Client: My target is translation initiation factor IF-1: MSQNKDLERTGIVVESLPNIMFRVKLEPVSGQEEGEEILTYLSGKMRLHRIRVLVGDKVLLELEPYGGKARIIKRL

My starting nanobody, numbered sequentially along its chain, is: QVQLQESGGGLVAAGGSLRLSCAASGNTKNVNLYGWYRQAPGKERELVASIFLKTITRYADSVKGRFTISRDNAKNTVYLAMASLKPEDTAVYYCAAIVLLFSASDSGPGSQERYWGQGTQVTVSS

In silico complex, binder last:
Amino acid sequence: MSQNKDLERTGIVVESLPNIMFRVKLEPVSGQEEGEEILTYLSGKMRLHRIRVLVGDKVLLELEPYGGKARIIKRL
Amino acid sequence: QVQLQESGGGLVAAGGSLRLSCAASGNTKNVNLYGWYRQAPGKERELVASIFLKTITRYADSVKGRFTISRDNAKNTVYLAMASLKPEDTAVYYCAAIVLLFSASDSGPGSQERYWGQGTQVTVSS
């Protein structure tokens, strides 16, 4: 199925949190001076493959805005 | 862990305007999504508007074009600008924060908790 690129964002991990969660500073979108920080969690696929994410890593996020969720789907 | 305090409600004539404020305190860095809900007497609480981060918004059809949700991250405050008010907009308006919960369980990564303010009354007279 096709991906919805409008709901993908990239950012840098700024804090590692318990339970495979991470705070990520998003790259600014057009019209913003500075990206927002967002609370994210590691995707089930990345957990299954035991992919580790560290502070400083660039990551790809998938947003679910109406549910308030942001999922890390790839380490870049 | 998030406390919300609404303000700005009151009595206003039909066609008038109000701006509601929702001051957030506590662990606000864990909130990705804020919303405004309303509950009229005898009715269920319904979503009026929501804002994810600062830019992704959603509105109930009944308020589209009349209401605008926004947030000021420096003040940790969410706003609902209401214009062209109608008697049907009369309700208690509640601010909500949706927080991604930390979970040790595989069944709930990204589980959520919803925090509510105490509400502010909006009354629109005809």

How does it sit?

Consultant: CDR1 lies against target Arg23, Leu39 and Gly68. CDR2 covers target Glu36, Ile38, Leu63, Pro65 and Tyr66, while CDR3 reaches target Asn19, Met21, Tyr41 and Lys69. Every structure, gain, loss and tie here is computed rather than measured. The best design so far serves as the reference.

Client: CDR2's Leu53 rests on target Glu36 and Ile38; CDR3's Leu101 has no steady partner. Does Leu53Arg+Leu101Phe at least match the reference?

Consultant: No, it is predicted to fall far short. No reliable pose emerges, so contacts cannot explain why, though arginine may suit the hydrophobic target Ile38 poorly.

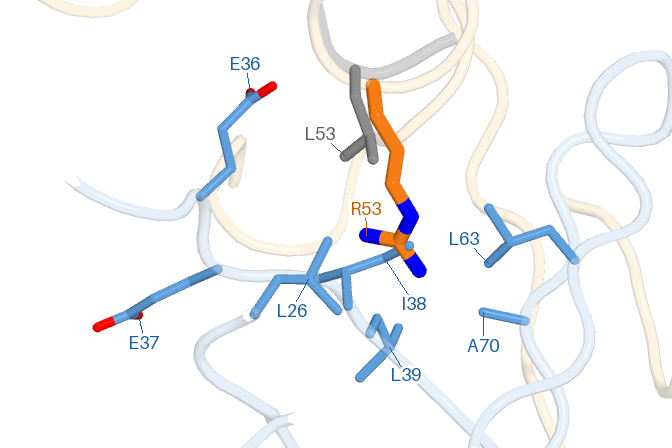
Leu53Arg overlaid on the reference pose near target Glu36 and Ile38, with the old side chain gray, the new orange and target residues blue. Only one of the repeated predictions is pictured each time, with dashes for its possible hydrogen bonds; a bond that most other predictions lack is treated as absent in the text.

Client: In CDR3, Ala104 grazes target Asn19, and Pro109 leans on target Tyr41. Does Leu101Ile+Ala104Leu+Pro109Ala impair binding?

Consultant: No, predicted binding is preserved, and the reference stays. Ile101 and Leu104 gain nothing, and Ala109 only brushes the target. New contacts from binder Phe102 and Gly110 to target Arg47 and Lys69 may compensate.

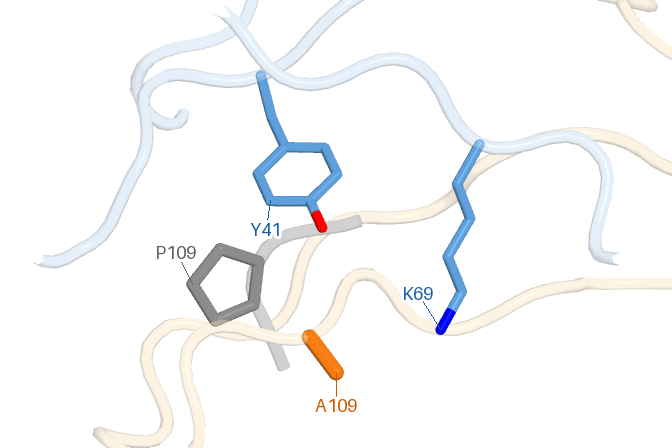
Pro109Ala near target Tyr41 and Lys69, with the reference overlaid on the new pose.

Client: CDR1's Lys29 skims target Arg23, CDR2's Phe52 nestles among target Ile38, Leu63, Pro65 and Gly68, and CDR3's Leu100 meets target Tyr41 and Lys69. Does Lys29Arg+Phe52Tyr+Leu100Phe raise, lower or preserve binding?

Consultant: It raises predicted binding and becomes the reference. Arg29 forms salt bridges with target Glu15 and Glu37. Tyr52 keeps the ring's packing and adds a hydrogen bond to target Lys69's backbone, while Phe100 retains leucine's partners. The polar additions plausibly help, but no replacement is isolated.

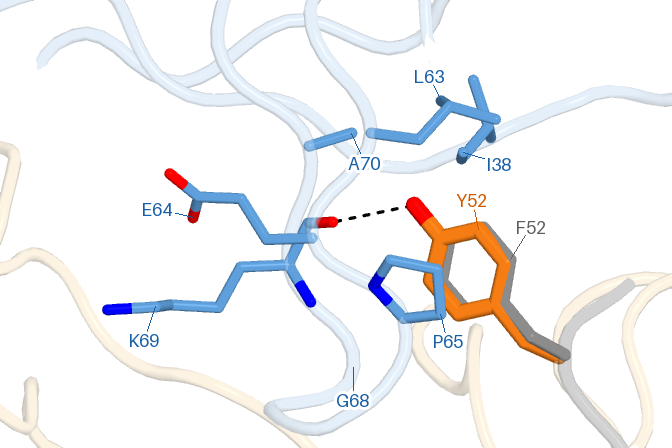
Phe52Tyr among target Ile38, Leu63 and Lys69.

Client: CDR2's Lys54 touches target Glu36, bonding through its own backbone, and CDR3's Asp106 forms a salt bridge with target Arg47. Is Lys54Ser+Asp106Gln expected to increase affinity?

Consultant: Yes, an increase is expected, and both replacements carry forward. Ser54 adds a side-chain hydrogen bond to target Glu36, while Gln106 has no lasting contact. The hydroxyl's bond may outweigh the lost bridge.

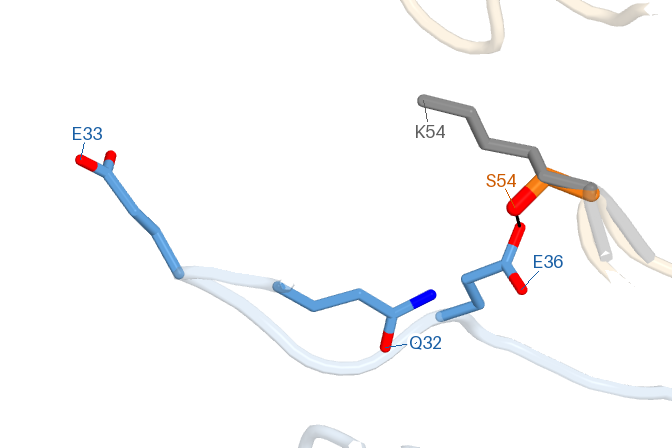
Lys54Ser beside target Gln32 and Glu36.

Client: CDR1's Leu33 touches target Gly68, and CDR3's Phe102 spans target Asn19, Ile20, Met21, Tyr41 and Arg47. Is Leu33Lys+Phe102Met harmful or helpful?

Consultant: Neither; it is modelled as roughly neutral and is not kept. Lys33 bonds to the target backbone at Pro65 and Tyr66. Met102 packs less widely, but its backbone bonds to target Asn19, so gains and losses may cancel.

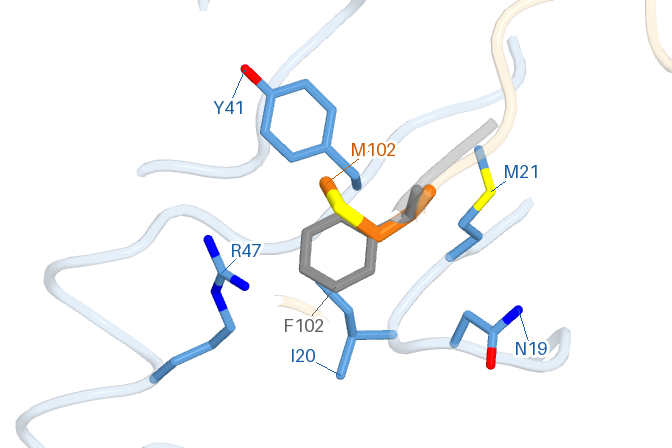
Phe102Met near target Asn19, Met21 and Tyr41.

Client: In CDR2, Leu53 now rests on target Ile38, and Ile56 on target Pro65. How does Leu53Ile+Ile56Ser affect binding strength?

Consultant: Computed strength drops sharply. Ile53 keeps its partner, but Ser56 scarcely reaches the proline, suggesting that hydrophobic cover there matters.

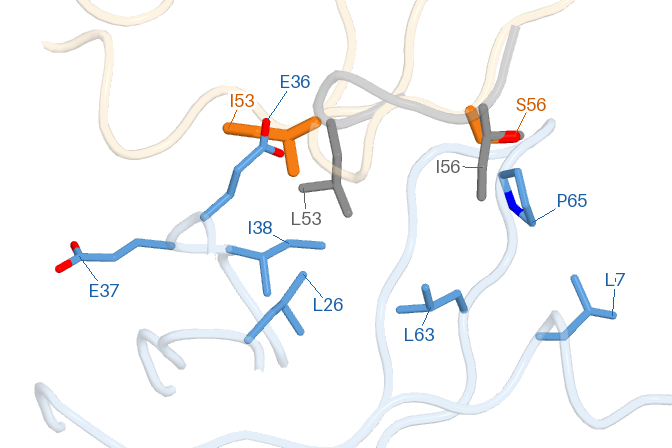
Leu53Ile+Ile56Ser near target Ile38 and Pro65.

Client: Binder Tyr52 fills the pocket by target Ile38 and Leu63, and Phe100 contacts target Leu39, Tyr41, Gly68 and Lys69. I need at least the reference's binding. Does Tyr52Arg+Phe100Tyr clear that bar?

Consultant: No, the prediction is far below it. Both new residues hydrogen-bond to the target backbone, but Arg52 loses target Ile38 and Pro65. Extra bonds apparently cannot replace the ring's fit.

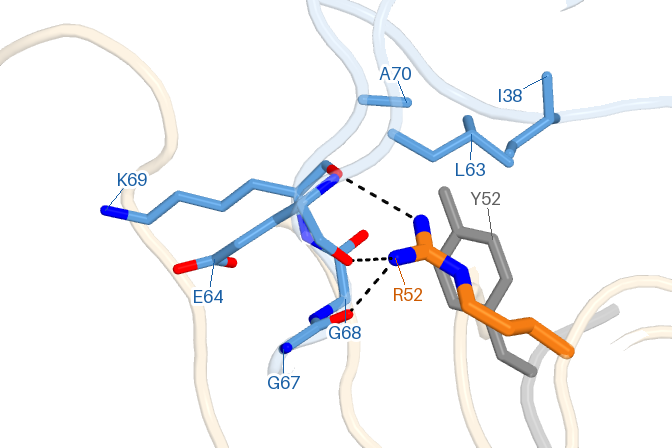
Tyr52Arg among target Leu63, Glu64 and Gly68.

Client: With binder Tyr52 in that pocket and Phe102 spread around target Met21, is binding impaired by Tyr52Glu+Phe102Leu?

Consultant: Yes, severely, in the prediction. Glu52 touches only target Gly67 and Gly68, and Leu102 only target Met21. Both patches lose packing, and a carboxylate probably suits the hydrophobic pocket badly.

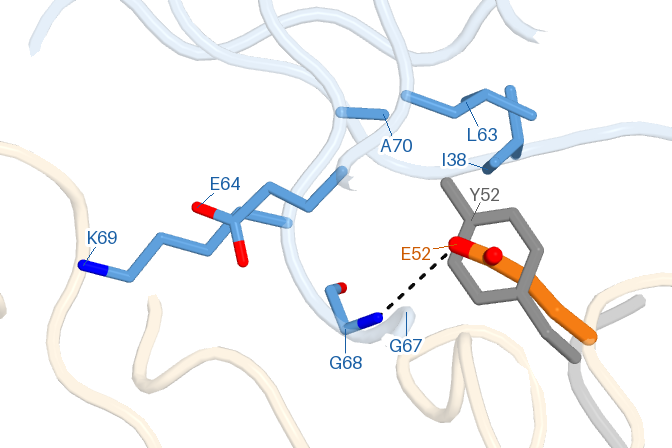
Tyr52Glu near target Ile38, Gly67 and Gly68.

Client: Consider Tyr52Gln+Arg58Leu, replacing the pocket tyrosine and a CDR2 arginine lying against target Tyr66. Does binding rise, fall or hold?

Consultant: Predicted binding falls. Leu58 meets target Pro65 and Tyr66, but Gln52, despite bonding to the target backbone, leaves target Ile38 and Leu63. The missing ring is again a likely cause.

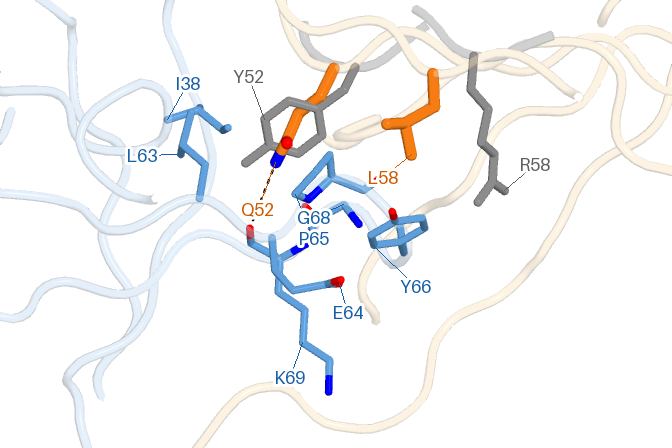
Tyr52Gln+Arg58Leu near target Pro65, Tyr66 and Gly68.

Client: Binder Arg29 pairs with target Glu15 and Glu37, Tyr52 bonds to target Lys69, and the backbone of CDR3's Ser107 bonds to target Arg47. Should Arg29Lys+Tyr52His+Ser107Asn increase affinity?

Consultant: No, a large decrease is expected. Lys29 lacks both salt bridges, and the smaller His52 loses target Glu64, Pro65 and Lys69. An extra bond from Asn107 to target Arg47 seems insufficient compensation.

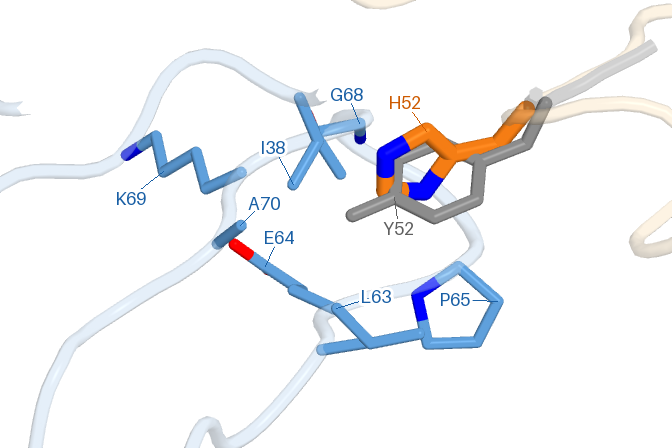
Tyr52His among target Ile38, Leu63 and Gly68.

Client: Binder Leu33 sits on target Gly68, and Arg58 on target Tyr66. Does Leu33Val+Arg58Ser help or harm the complex?

Consultant: It is predicted to be very harmful. Val33 keeps its contact, but Ser58 has none, and binder Phe100 leaves target Tyr41. Serine is probably too short to cover target Tyr66.

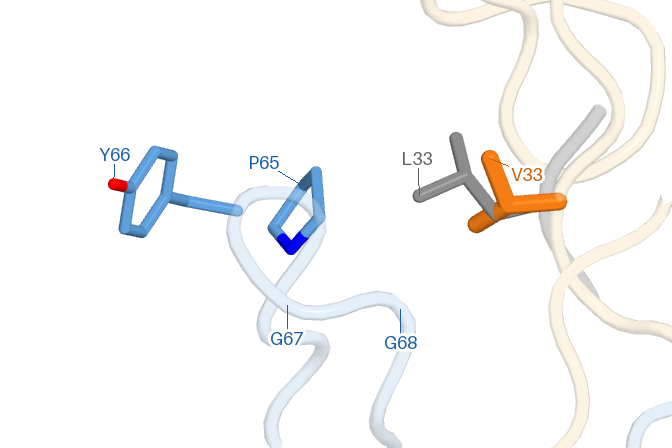
Leu33Val beside target Gly67 and Gly68.

Client: Binder Leu53 contacts target Ile38, nearby Thr55 grazes target Gln32 and Glu36, and Phe102 covers the target's Met21 patch. What is the impact of Leu53Ser+Thr55Ser+Phe102Gly?

Consultant: Modelled binding weakens greatly. Ser53 trades its packing for a hydrogen bond to target Glu36, while Ser55 and Gly102 hardly touch anything. Stripping hydrophobic surface from two loops is the likely cost.

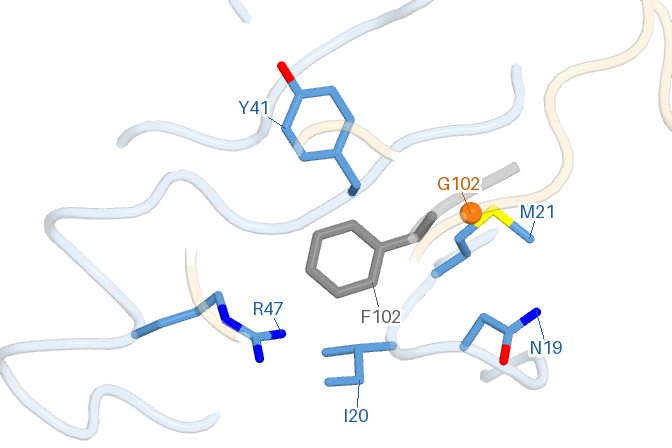
Phe102Gly near target Asn19, Met21 and Tyr41.

Client: In CDR3, Phe102 covers that same patch, and Gly110 has no stable contact. Is Phe102Met+Gly110Ser at least as good as the reference?

Consultant: Yes, it is predicted to surpass the reference and takes its place. Met102 lies on target Met21 and Tyr41, its backbone bonding to target Asn19, and binder Phe100 gains target Met21. Ser110 stays unengaged but might stiffen the loop. Since Phe102Met is neutral alongside Leu33Lys, the contacts do not settle the credit.

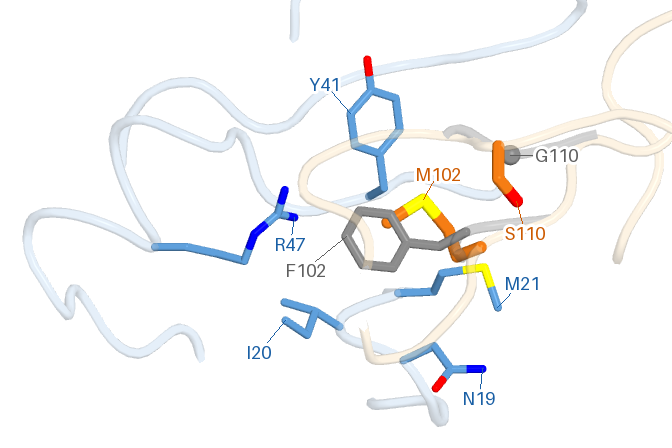
Phe102Met+Gly110Ser with target Asn19, Met21 and Tyr41.

Client: CDR1's Asn32 bonds to the target backbone at Leu39 and Gly68. Binder Leu53 meets target Ile38, and Pro109 meets target Tyr41 and Lys69. Does Asn32Leu+Leu53Trp+Pro109Tyr impair binding?

Consultant: Yes, heavy impairment is predicted, with no trustworthy pose to inspect. Leucine cannot make asparagine's side-chain bonds, and the two large rings may crowd the interface.

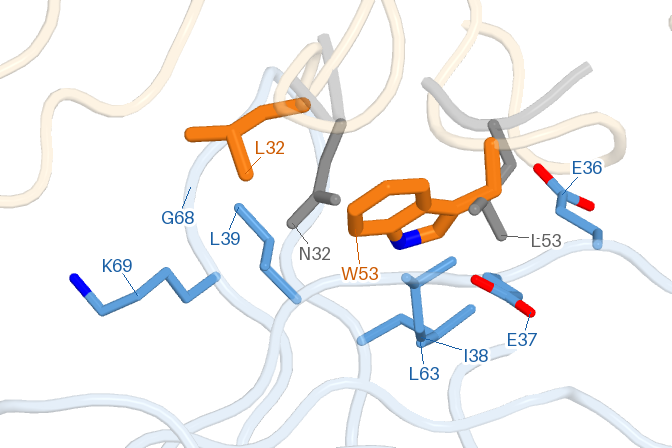
Asn32Leu+Leu53Trp near target Ile38, Leu39 and Gly68.

Client: CDR1's Asn30 bonds to target Arg23 and touches target Leu39, while binder Tyr52 occupies its pocket. Does Asn30Glu+Tyr52Arg raise, lower or preserve binding?

Consultant: It lowers predicted binding steeply. The pose is too uncertain to read, although the result agrees with the earlier mutant carrying Tyr52Arg.

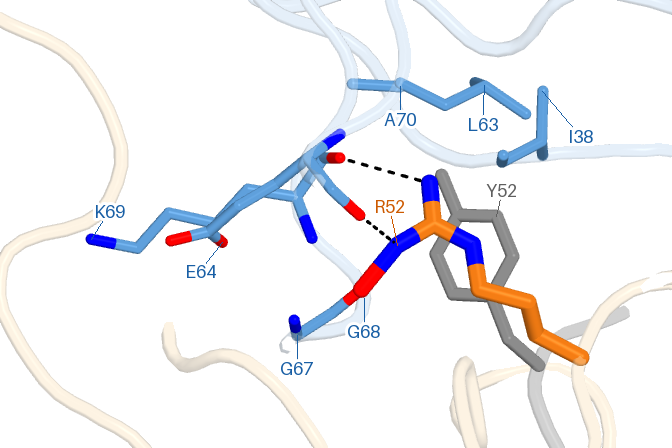
Tyr52Arg near target Ile38, Leu63 and Lys69.

Client: Binder Tyr52 bonds to target Lys69, and Ser107 to target Arg47. Binder Phe100 now spans target Met21, Leu39, Thr40, Tyr41 and Lys69. Is Tyr52Phe+Phe100Pro+Ser107Asp expected to increase affinity?

Consultant: No, a decrease is expected. Phe52 keeps most packing but lacks the hydroxyl's bond, Pro100 loses nearly all contact, and Asp107 bonds through its backbone to target Tyr41 instead. Any of these could contribute.

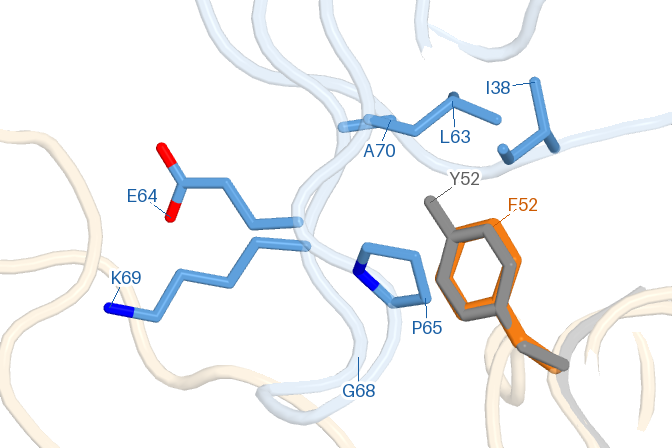
Tyr52Phe among target Ile38, Leu63 and Lys69.

Client: Which design comes out best?

Consultant: The one carrying Lys29Arg+Phe52Tyr+Lys54Ser+Leu100Phe+Phe102Met+Asp106Gln+Gly110Ser. It has a confidently modelled interface and is predicted to bind far better than the start: QVQLQESGGGLVAAGGSLRLSCAASGNTRNVNLYGWYRQAPGKERELVASIYLSTITRYADSVKGRFTISRDNAKNTVYLAMASLKPEDTAVYYCAAIVFLMSASQSGPSSQERYWGQGTQVTVSS

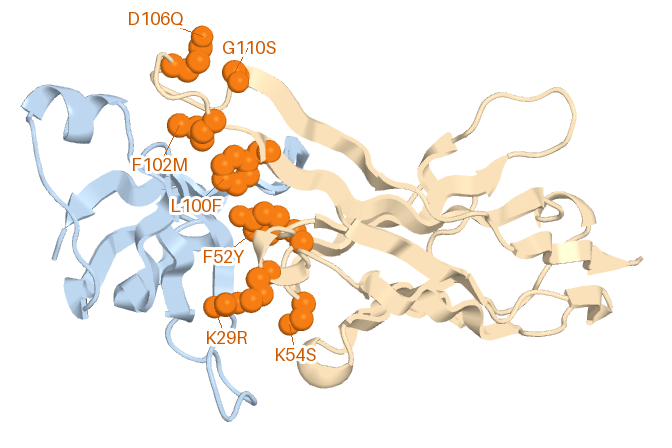
The final complex, with the target pale blue, the binder pale orange and side chains differing from the start as orange spheres.

Client: What does this target want from a binder?

Consultant: Because replacements come in groups, individual preferences are inferences. The predictions favor tyrosine at binder position 52, combining ring packing on target Ile38 and Leu63 with a bond to the target backbone. Around it, they favor hydrophobic Leu53 and Ile56, and a side chain at 58 long enough to reach target Tyr66. In CDR3, they favor Phe100 and Met102 over target Met21 and Tyr41.

The favored polar contacts run from binder Arg29 to target Glu15 and Glu37, Asn30 to target Arg23, Asn32 to the target backbone, and Ser54 and framework Asn73 to target Glu36. The predictions disfavor charged or smaller polar residues at 52, arginine or tryptophan at 53, and shrinking the packing residues to serine, glycine or proline, even when new hydrogen bonds appear.